Client: How does an antibody hold a surface where charged side chains, which like to stay in water, sit right beside greasy ones? My target is a 4-hydroxybenzoyl-CoA thioesterase from the PVC group, and my binder is an Fv.

Target: MAHEFKMQRRVEFAETDTAGIVHFSNFFRYMESAEHAFFRSLGLRVHSHSESKIGGWARVNAACTYKSPLRNEDLVDVHLIVREKRTKSFIYDAVFTKQEDGKSIEVAHGSMTTVCIKNRAGDDALEATAIPKEVDALIEAAPPELVAEFLASSGRG

Starting design: VH: QVQLQQPGAELVKPGASVKLSCKASGYTSTSGSMHWVKQRPGRGLEWIGRIFTPFGVTAYNEKFKSKATLQVDKPSSTAYMQLSSLTSEDSAVYYCARMDYSGSSTFVYWGQGTTLTVSS VL: QAVVTQESALTTSPGETVTLTCRSSTGAVTTSNFANWVQEKPDHLFTGLIGGTSNRFPGVPARFSGSLIGDKAALTITGGQTEDEAIYFCALLIGATRVFGGGTKLTVL

The predicted pose of the binder on its target:
């Protein structure tokens, strides 16, 4: 079972602001893309299909703390961990780093909470539902010690 | 099976810097951290800090923040600790210890230590 | 600054059960301190035994077990053997740092 995912991406020009650094809001998109890549790496899709229903994941909370800027063309490493697995939800943490002169620079630390959802038949209402069996079988929470050290490194409470 | 290789000894002059190495072998874990520990006779063990080993995220004991710098070289699976502005108080045995995170378990493997002597 | 306290020395005999303890100055030890036990034998040979309070590492004999007893972390050696004569350190995660105890010298007579 998997509890973490690591990827690298290049900052695109369109993601930067007039100060020449990545606009803070793009870190939430970076976390979302990491979640999707995590699911793909397991042969899963964020949008799931079963019989006559289509499921998905809603973000109910997201936060990010910024430590160093990212600039156009920077290579950023994204380390996603599953902090917690609940009956209907996941809590993730993500740490963003870049390499400069052989040193690792911590750029940001993010978190997000996702809830498994479905549309009720016959209306547009969204309701929380249990994590699908195929996801539940492949994704686990990270070891508590890894989580504790991960959070302590970032300096977040 | 993880094995950690450290040089047996280093002799350096006061005021210099030194870079101690810890090469991991037998490694198959996708995630882990390398910890560094100082041992002086009669002083027990002191945790210096640790570094997560693909991306290099660090945490330090406050006592060592201005003394030690931790790095990793991903291609060689080698962790480094640089100690700056050496004094006789830095003479000690320095261990690396790797924590591997596999499934729900955490394992720790120790190197044999490097004896650092700071002498004029 | 947090202080982690261990017995300085304990004596046991082959076949007997002995328990080493690890106390924190900051409060009761819980699973959130991720108690780690390491054995030092002559020639500065360090071997990890227990991590995350109670997780025995591969290759470590089953006579070693980790637990919480009252407000302390504990290493129990059930049916101790002469080769268990060593110094045993515990380490606790306290805040963002790991803090080692002073070590317990175990003598097996």
């Amino acid at each position: 079972m998997a509890h973490e995912f690591k990827m690298q991406r290049r900052v695109e020009f369109a993601e930067t602001d007039t100060a020449g650094i990545v606009h803070f809001s793009n870190f939430f998109r970076y976390m979302e893309s990491a979640e999707h890549a995590f699911f793909r790496s397991l042969g899963l899709r964020v949008h799931s299909h079963s019989e006559s229903k289509i499921g998905g994941w809603a973000r109910v909370n997201a936060a990010c703390t910024y430590k160093s800027p990212l600039r156009n063309e920077d290579l950023v490493d994204v380390h996603l961990i599953v902090r917690e697995k609940r009956t209907k939800s996941f809590i993730y943490d993500a740490v963003f780093t870049k390499q400069e002169d052989g040193k690792s620079i911590e750029v940001a630390h993010g978190s997000m909470t996702t809830v498994c959802i479905k549309n009720r038949a016959g209306d547009d209402a969204l309701e929380a539902t249990a994590i699908p069996k195929e996801v539940d079988a492949l994704i686990e929470a990270a070891p508590p010690e890894l989580v504790a050290e991960f959070l302590a490194s970032s300096g977040r409470g | 099976q993880v094995q950690l290789q450290q040089p047996g000894a280093e002799l350096v002059k006061p005021g210099a810097s030194v870079k101690l190495s810890c090469k991991a072998s037998g490694y198959t874990s996708t995630s882990g951290s390398m910890h560094w520990v100082k041992q002086r006779p009669g002083r027990g063990l002191e945790w210096i800090g640790r570094i997560f080993t693909p991306f290099g995220v660090t945490a330090y004991n406050e006592k060592f923040k201005s003394k030690a710098t931790l790095q990793v070289d991903k291609p060689s699976s080698t962790a480094y600790m640089q100690l700056s502005s050496l004094t006789s108080e830095d003479s000690a045995v320095y261990y690396c210890a790797r924590m591997d995170y596999s499934g729900s378990s955490t394992f720790v493997y120790w190197g044999q230590g490097t004896t650092l002597t700071v002498s004029s | 600054q947090a202080v982690v306290t261990q017995e300085s020395a304990l004596t046991t005999s082959p076949g007997e059960t002995v328990t080493l303890t690890c106390r924190s100055s900051t409060g009761a030890v819980t699973t959130s301190n991720f108690a780690n036990w390491v054995q030092e034998k002559p020639d500065h040979l360090f071997t990890g035994l227990i991590g995350g309070t109670s997780n025995r590492f591969p290759g470590v004999p089953a006579r070693f077990s980790g637990s919480l007893i009252g407000d302390k972390a504990a290493l129990t050696i059930t049916g101790g053997q002469t080769e268990d004569e060593a110094i045993y350190f515990c380490a606790l995660l306290i805040g963002a740092t790991r803090v080692f105890g002073g070590g317990t010298k175990l003598t097996v007579l």

Consultant: It has to cover the greasy groups while finding partners for the charges it buries. Here a target helix carries Glu145 and Glu149 alongside Leu146 and Phe150, next to strands bearing Glu4, Lys6, His79 and Val95. Every structure and binding outcome I describe is computed, not measured. Binder residues are marked VH or VL, and unmarked ones are the target's. Numbering runs sequentially along each chain, not by an antibody scheme.

Client: Tell me whether VL p.Ala96Val affects binding.

Consultant: It doesn't appear to in the predictions, so the baseline stays. This CDR-L3 alanine only grazes Ala152, whereas valine rests against it. Hydrogen bonds also appear from VH Ser31 to Lys6 and VH Thr106 to Glu145, yet the added contacts bring no net benefit.

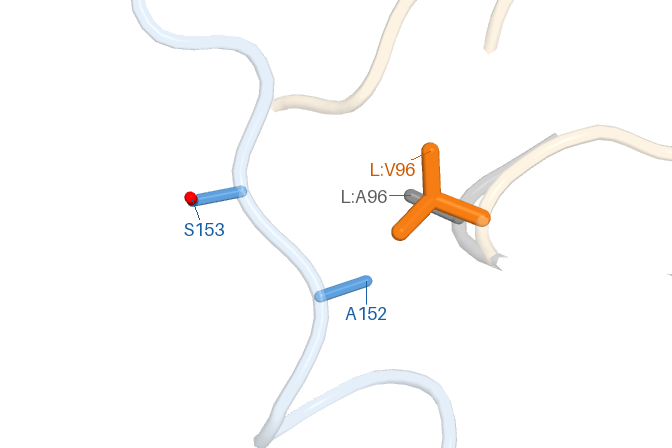
VL p.Ala96Val near Ala152 and Ser153, with the old side chain gray, the new one orange and target residues blue. The close-ups each come from a single predicted structure, whose polar contacts are dashed; the text counts only contacts that most of the models share.

Client: If the VH p.Ser31Thr/VH p.Phe52Ser/VL p.Phe34Ser/VL p.Gly95Ala variant were made, would it lose grip?

Consultant: Yes, its predicted grip loosens greatly, leaving no reliable bound structure. In the baseline, VH Phe52 covers Leu146, Glu149 and Phe150, while VL Phe34 covers Pro144, Glu145 and Ala148. Shrinking both to serine probably uncovers the helix, though the changes at VH Ser31, which bonds to Glu4, and VL Gly95, beside Ala152, may contribute.

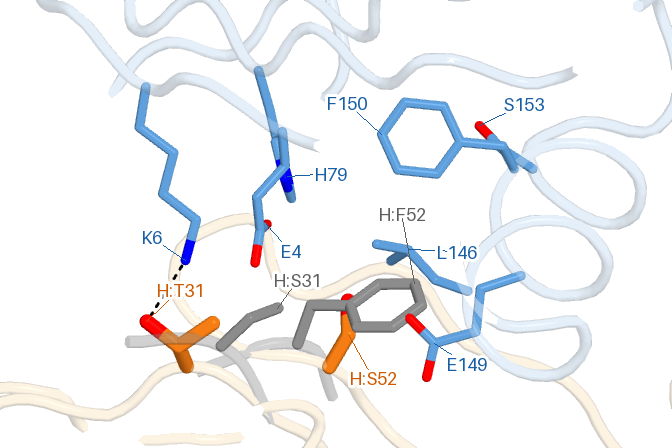
VH p.Ser31Thr/VH p.Phe52Ser with Glu4, Leu146, Glu149 and Phe150.

Client: What happens to binding if we go with VH p.Thr106Arg?

Consultant: Predicted binding gets weaker. This CDR-H3 threonine lightly touches Pro143 and Glu145. Arginine might seem a natural partner for the glutamate, but the variant cannot be placed with confidence. Its long side chain may not fit here.

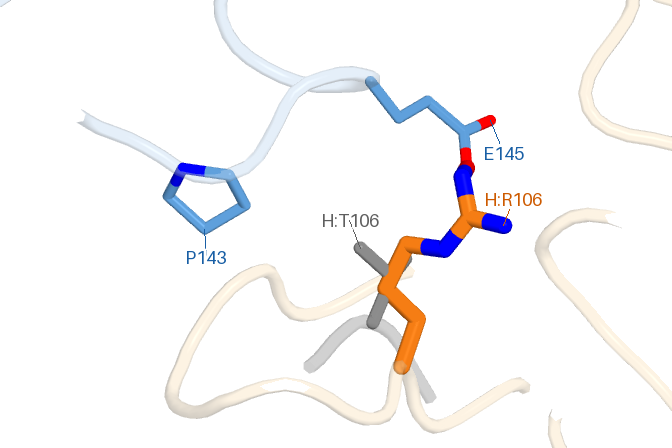
VH p.Thr106Arg beside Pro143 and Glu145.

Client: Tell me whether VH p.Met99Lys/VH p.Ser104Ile/VL p.Phe34Met affects binding.

Consultant: It seems to: predicted binding weakens sharply, and the complex becomes uncertain. In the baseline, VH Met99 and VL Phe34 both lie against Glu145, and VH Ser104 skims Pro143. Losing the flat ring or burying lysine's charge could be costly, but the effects can't be separated.

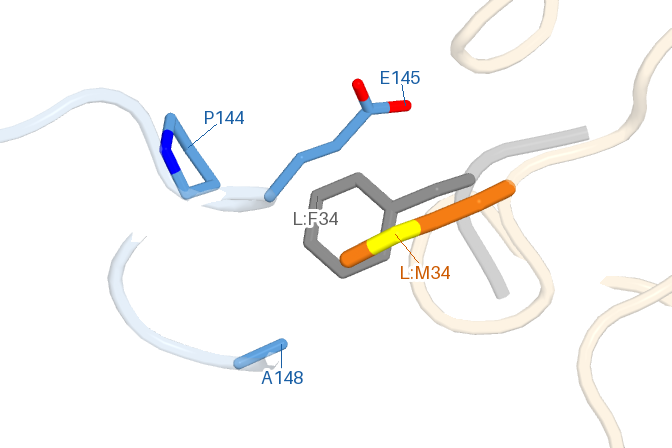
VL p.Phe34Met with Pro144, Glu145 and Ala148.

Client: Would the VH p.Gly56Tyr/VH p.Met99His/VL p.Phe34Arg variant lose grip?

Consultant: Yes, its modelled grip is far looser, with no dependable placement. The same residues lying against Glu145 are replaced, as is VH Gly56, whose backbone bonds to the target's Ser104. Glycine permits turns that tyrosine resists, so CDR-H2 may also be distorted.

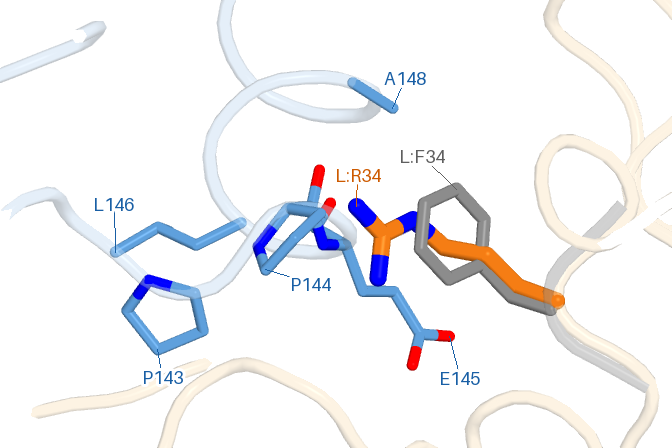
VL p.Phe34Arg overlaid on the baseline pose, near Pro144, Glu145 and Ala148.

Client: What happens with VH p.Val57Leu/VH p.Ser102Glu/VH p.Ser105Thr/VL p.Ala96Gly?

Consultant: Predicted binding improves, and this becomes the baseline. VH Val57 in CDR-H2 only brushes the target, while the longer leucine settles against Val95 and Ser153. VH Glu102 now just reaches Pro143, VH Thr105 drops away from it, and VL Gly96 still grazes Ala152. At Glu145, a hydrogen bond from VH Thr106 appears and VH Met99's packing goes. Leucine's reach is a plausible cause, though it isn't isolated.

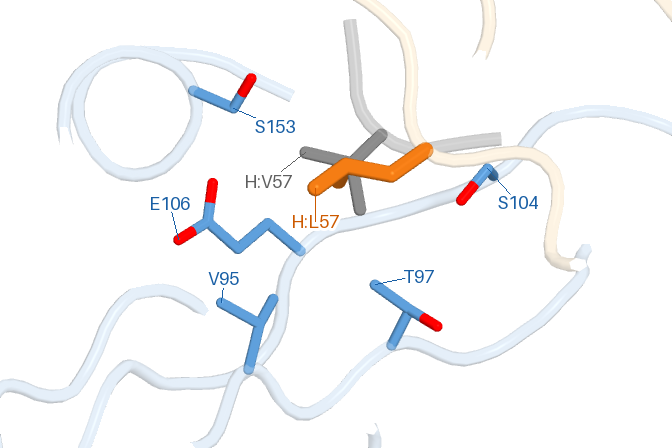
VH p.Val57Leu among Val95, Thr97 and Ser153.

Client: Tell me whether VH p.Pro54Asn affects binding.

Consultant: It seems to: predicted binding improves greatly, and the change joins the baseline. Proline leans on Lys6, whereas asparagine hydrogen-bonds to Glu4. VH Ser31 gains a bond to His3, and VH Phe55 now meets Glu4 and Ile81, although VH Gly56 loses its bond to Ser104. A hydrogen-bond donor and a freer backbone probably help CDR-H2 fit the strands.

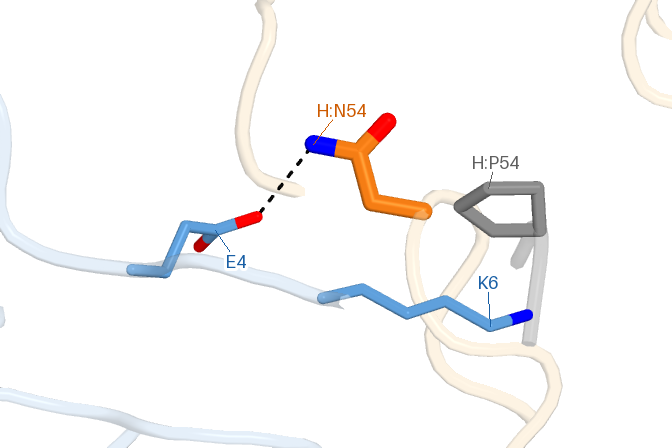
VH p.Pro54Asn beside Glu4 and Lys6.

Client: If the VL p.Gly95Asp variant were made, would it lose grip?

Consultant: No, its predicted grip stays about the same, and the baseline keeps glycine. Either residue only skims Ala152, so the added charge probably remains in water.

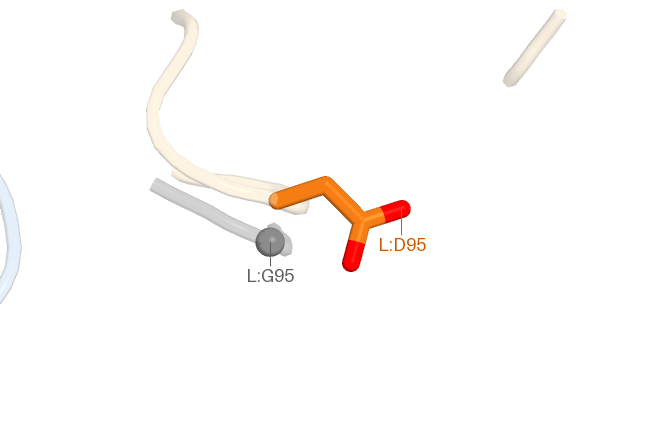
VL p.Gly95Asp, with no target residue close enough to draw.

Client: What happens if we go with VH p.Phe52Leu/VL p.Leu93Phe/VL p.Thr97Gln?

Consultant: Binding is predicted to improve, and all three changes carry forward. VH Leu52 still covers Leu146, Glu149 and Phe150, VL Phe93 still covers Ala148 and Glu149, and VL position 97 still makes no lasting contact. VH Arg50 gains packing against Glu149, while VH Phe55 leaves Ile81. With partners so similar, the gain may come from a closer shape match around the helix.

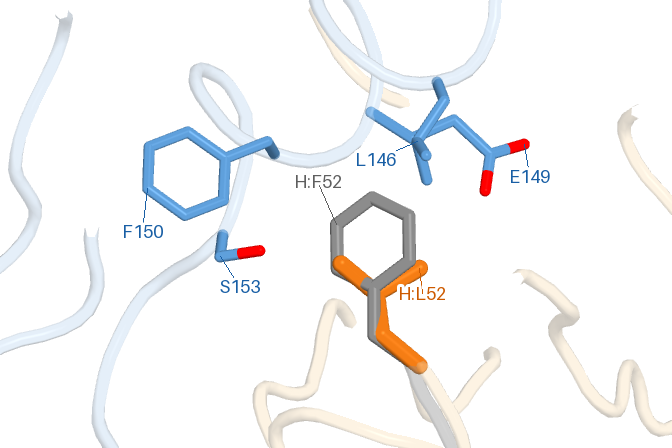
VH p.Phe52Leu against Leu146, Glu149 and Phe150.

Client: Tell me whether VH p.Asn54Gly/VH p.Phe55Tyr/VH p.Leu57Lys/VH p.Tyr101His affects binding.

Consultant: It seems to: computed binding weakens greatly. VH Gly54 loses the bond to Glu4 and bonds to Lys6 through its backbone, while VH Tyr55 leaves both residues. VH Lys57 abandons leucine's patch around Val95 and Phe150, pairing with Glu106 and His109 but approaching the like-charged Lys67. VH His101 keeps tyrosine's contacts. The new polar links apparently don't repay what is lost.

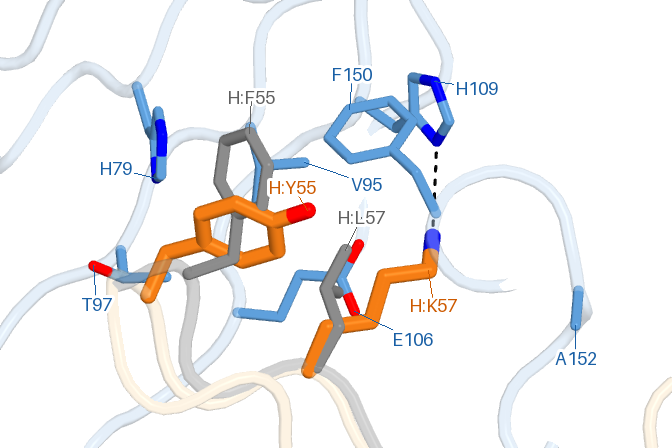
VH p.Phe55Tyr/VH p.Leu57Lys near His79, Val95, Glu106 and Phe150, with the old binder overlaid on the new pose.

Client: Would the VH p.Phe55Thr/VH p.Leu57Tyr/VH p.Thr106Tyr variant lose grip?

Consultant: Yes, its grip is expected to loosen greatly. VH Phe55 spans Glu4, Lys6, His79 and Phe150, but threonine reaches only His79. VH Tyr57 keeps leucine's partners and adds a bond to His79, and VH Tyr106 still bonds to Glu145 without packing against it. Elsewhere, VH Arg50 loses its salt bridge to Glu149, and VH Tyr60 and VH Lys65 lose contacts with Arg156, suggesting a wider disturbance.

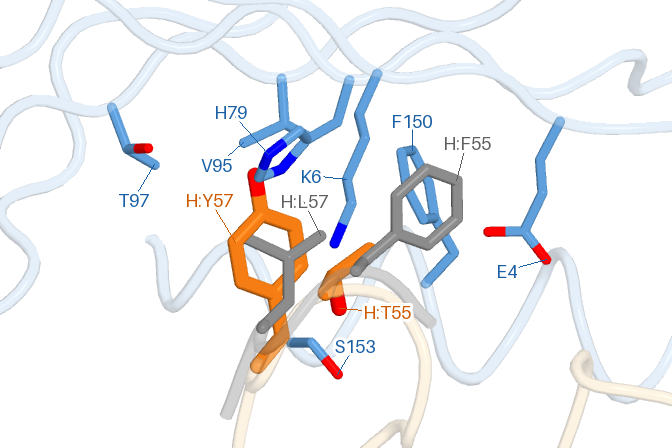
VH p.Phe55Thr/VH p.Leu57Tyr with Glu4, Lys6, His79, Val95 and Phe150.

Client: What happens to binding with VH p.Leu52Phe?

Consultant: It gets much weaker in the predictions. Phenylalanine touches the same helix residues as leucine, but VH Arg50 loses its packing against Glu149 and its bond to Ser153, and VH Asn54 loses its bond to Glu4. The ring may push its neighbours out of position. This isolates leucine's value in the current baseline, though earlier designs may accommodate phenylalanine more easily.

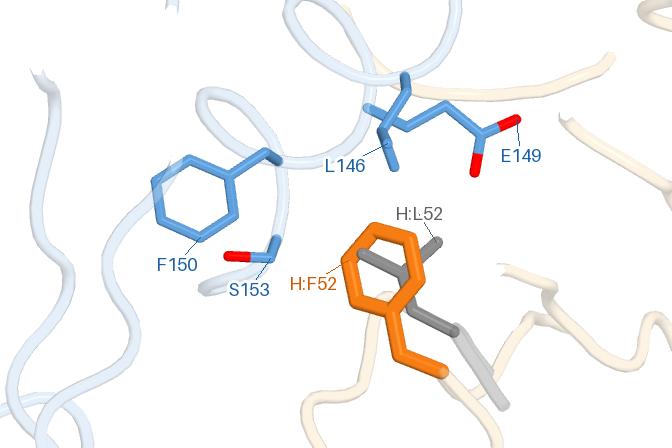
VH p.Leu52Phe with Leu146, Glu149, Phe150 and Ser153.

Client: Tell me whether VH p.His35Asn/VH p.Phe55Trp/VH p.Ala59Ile/VL p.Phe93Glu affects binding.

Consultant: It seems to: predicted binding falls steeply, and no trustworthy complex emerges. VL Phe93 lies against Ala148 and Glu149, where glutamate would probably be repelled. Tryptophan may also overfill VH Phe55's place beside His79. VH His35 and VH Ala59 only brush Glu149 and Ala152, respectively, but their changes may matter too.

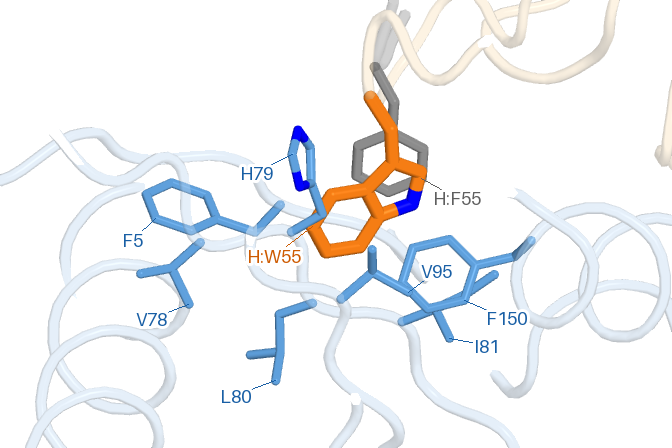
VH p.Phe55Trp overlaid on the baseline pose, near His79, Ile81, Val95 and Phe150.

Client: If the VH p.Ser31Thr/VH p.Asn54Pro/VH p.Leu57Thr variant were made, would it lose grip?

Consultant: Yes, its predicted grip loosens. VH Thr31 keeps the bond to Glu4 but merely rests against His3, and VH Pro54 makes no lasting contact. VH Thr57 trades leucine's broad packing for a bond to His79, while VH Phe55 shifts from Phe150 to Phe5. The decline fits asparagine's earlier advantage over proline, though any of these changes may contribute.

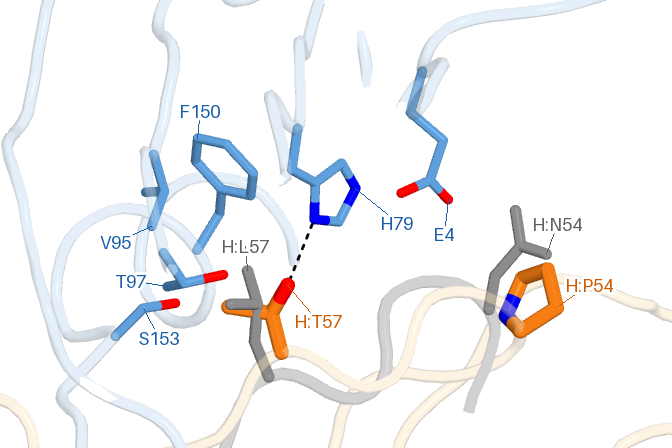
VH p.Asn54Pro/VH p.Leu57Thr with Glu4, His79, Val95 and Phe150.

Client: What happens with VH p.Leu52Asp/VH p.Leu57Phe/VH p.Tyr101Gln/VL p.Gly52His?

Consultant: Modelled binding gets far weaker, with no credible bound arrangement. Aspartate would bring negative charge to a greasy spot beside Glu149. Glutamine removes the VH Tyr101 ring, which covers Pro143, Glu145 and Leu146 and whose hydroxyl can bond to Glu149. Added bulk at VH position 57, by Val95, or VL position 52, by Glu145, could also interfere.

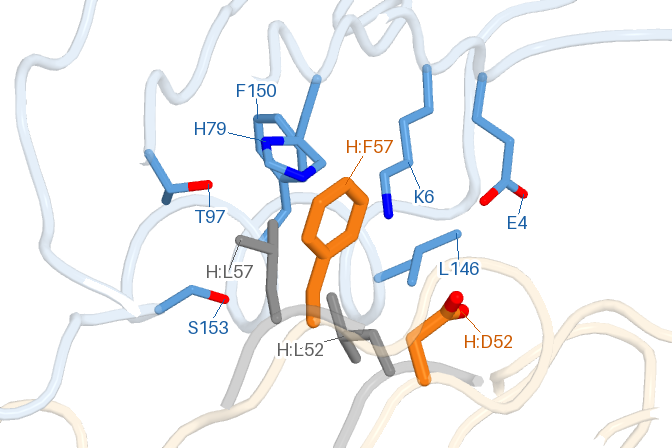
VH p.Leu52Asp/VH p.Leu57Phe overlaid on the baseline pose, near His79, Leu146 and Phe150.

Client: Tell me whether VH p.Ser31Arg/VL p.Phe34Ser/VL p.Phe93Asp affects binding.

Consultant: It seems to: predicted binding weakens severely, and the binder's position is unresolved. Arginine may be too large to copy VH Ser31's bonds to His3 and Glu4. Both VL rings against Ala148 disappear, and aspartate probably faces repulsion from Glu149.

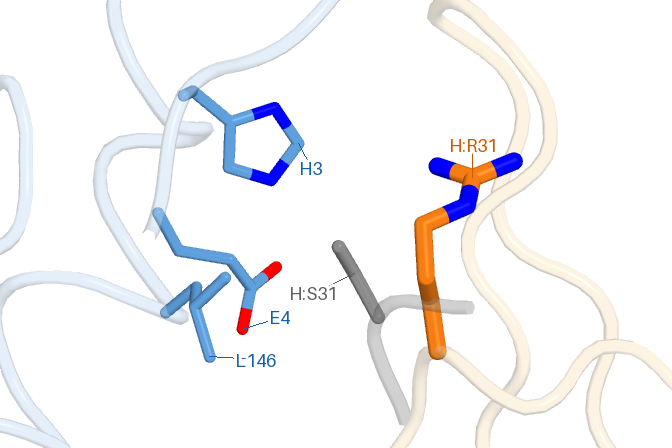
VH p.Ser31Arg overlaid on the baseline pose, near His3, Glu4 and Leu146.

Client: Which design comes out best overall?

Consultant: The one carrying VH p.Phe52Leu/VH p.Pro54Asn/VH p.Val57Leu/VH p.Ser102Glu/VH p.Ser105Thr/VL p.Leu93Phe/VL p.Ala96Gly/VL p.Thr97Gln. It is predicted to bind far better than the start, with a confidently modelled interface.

Final design: VH: QVQLQQPGAELVKPGASVKLSCKASGYTSTSGSMHWVKQRPGRGLEWIGRILTNFGLTAYNEKFKSKATLQVDKPSSTAYMQLSSLTSEDSAVYYCARMDYEGSTTFVYWGQGTTLTVSS VL: QAVVTQESALTTSPGETVTLTCRSSTGAVTTSNFANWVQEKPDHLFTGLIGGTSNRFPGVPARFSGSLIGDKAALTITGGQTEDEAIYFCALFIGGQRVFGGGTKLTVL

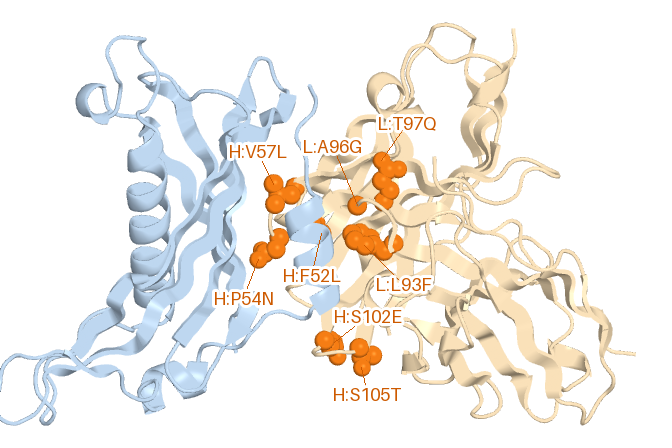
The whole final complex, with the target pale blue, the binder pale orange and side chains that differ from the start as orange spheres.

Client: So what does this target want from a binder?

Consultant: The predictions favor a CDR-H2 that bridges helix and strands with well-sized nonpolar groups: VH Leu52 on Leu146 and Phe150, VH Phe55 across Lys6, His79 and Phe150, and VH Leu57 reaching Val95. Small polar side chains, VH Asn54 and VH Ser31, suit Glu4. Single changes directly support VH Leu52 and VH Asn54, while most other preferences are inferred from contacts and combined changes.

The helix's glutamates take salt bridges from VH Arg50 and VL Arg98 and hydrogen bonds from VH Tyr101 and VH Thr106, with the rings of VL Phe34 and VL Phe93 alongside. Farther out, VH Thr58 holds Ser154, and framework residues including VH Tyr60 hold Arg156.

The predictions disfavor variants that strip those rings, put acids beside Glu149, or swap VH Leu57 for a charged or small polar residue. They also argue against proline at VH position 54 and arginine at VH position 106: an opposite charge nearby is no guarantee of a better fit.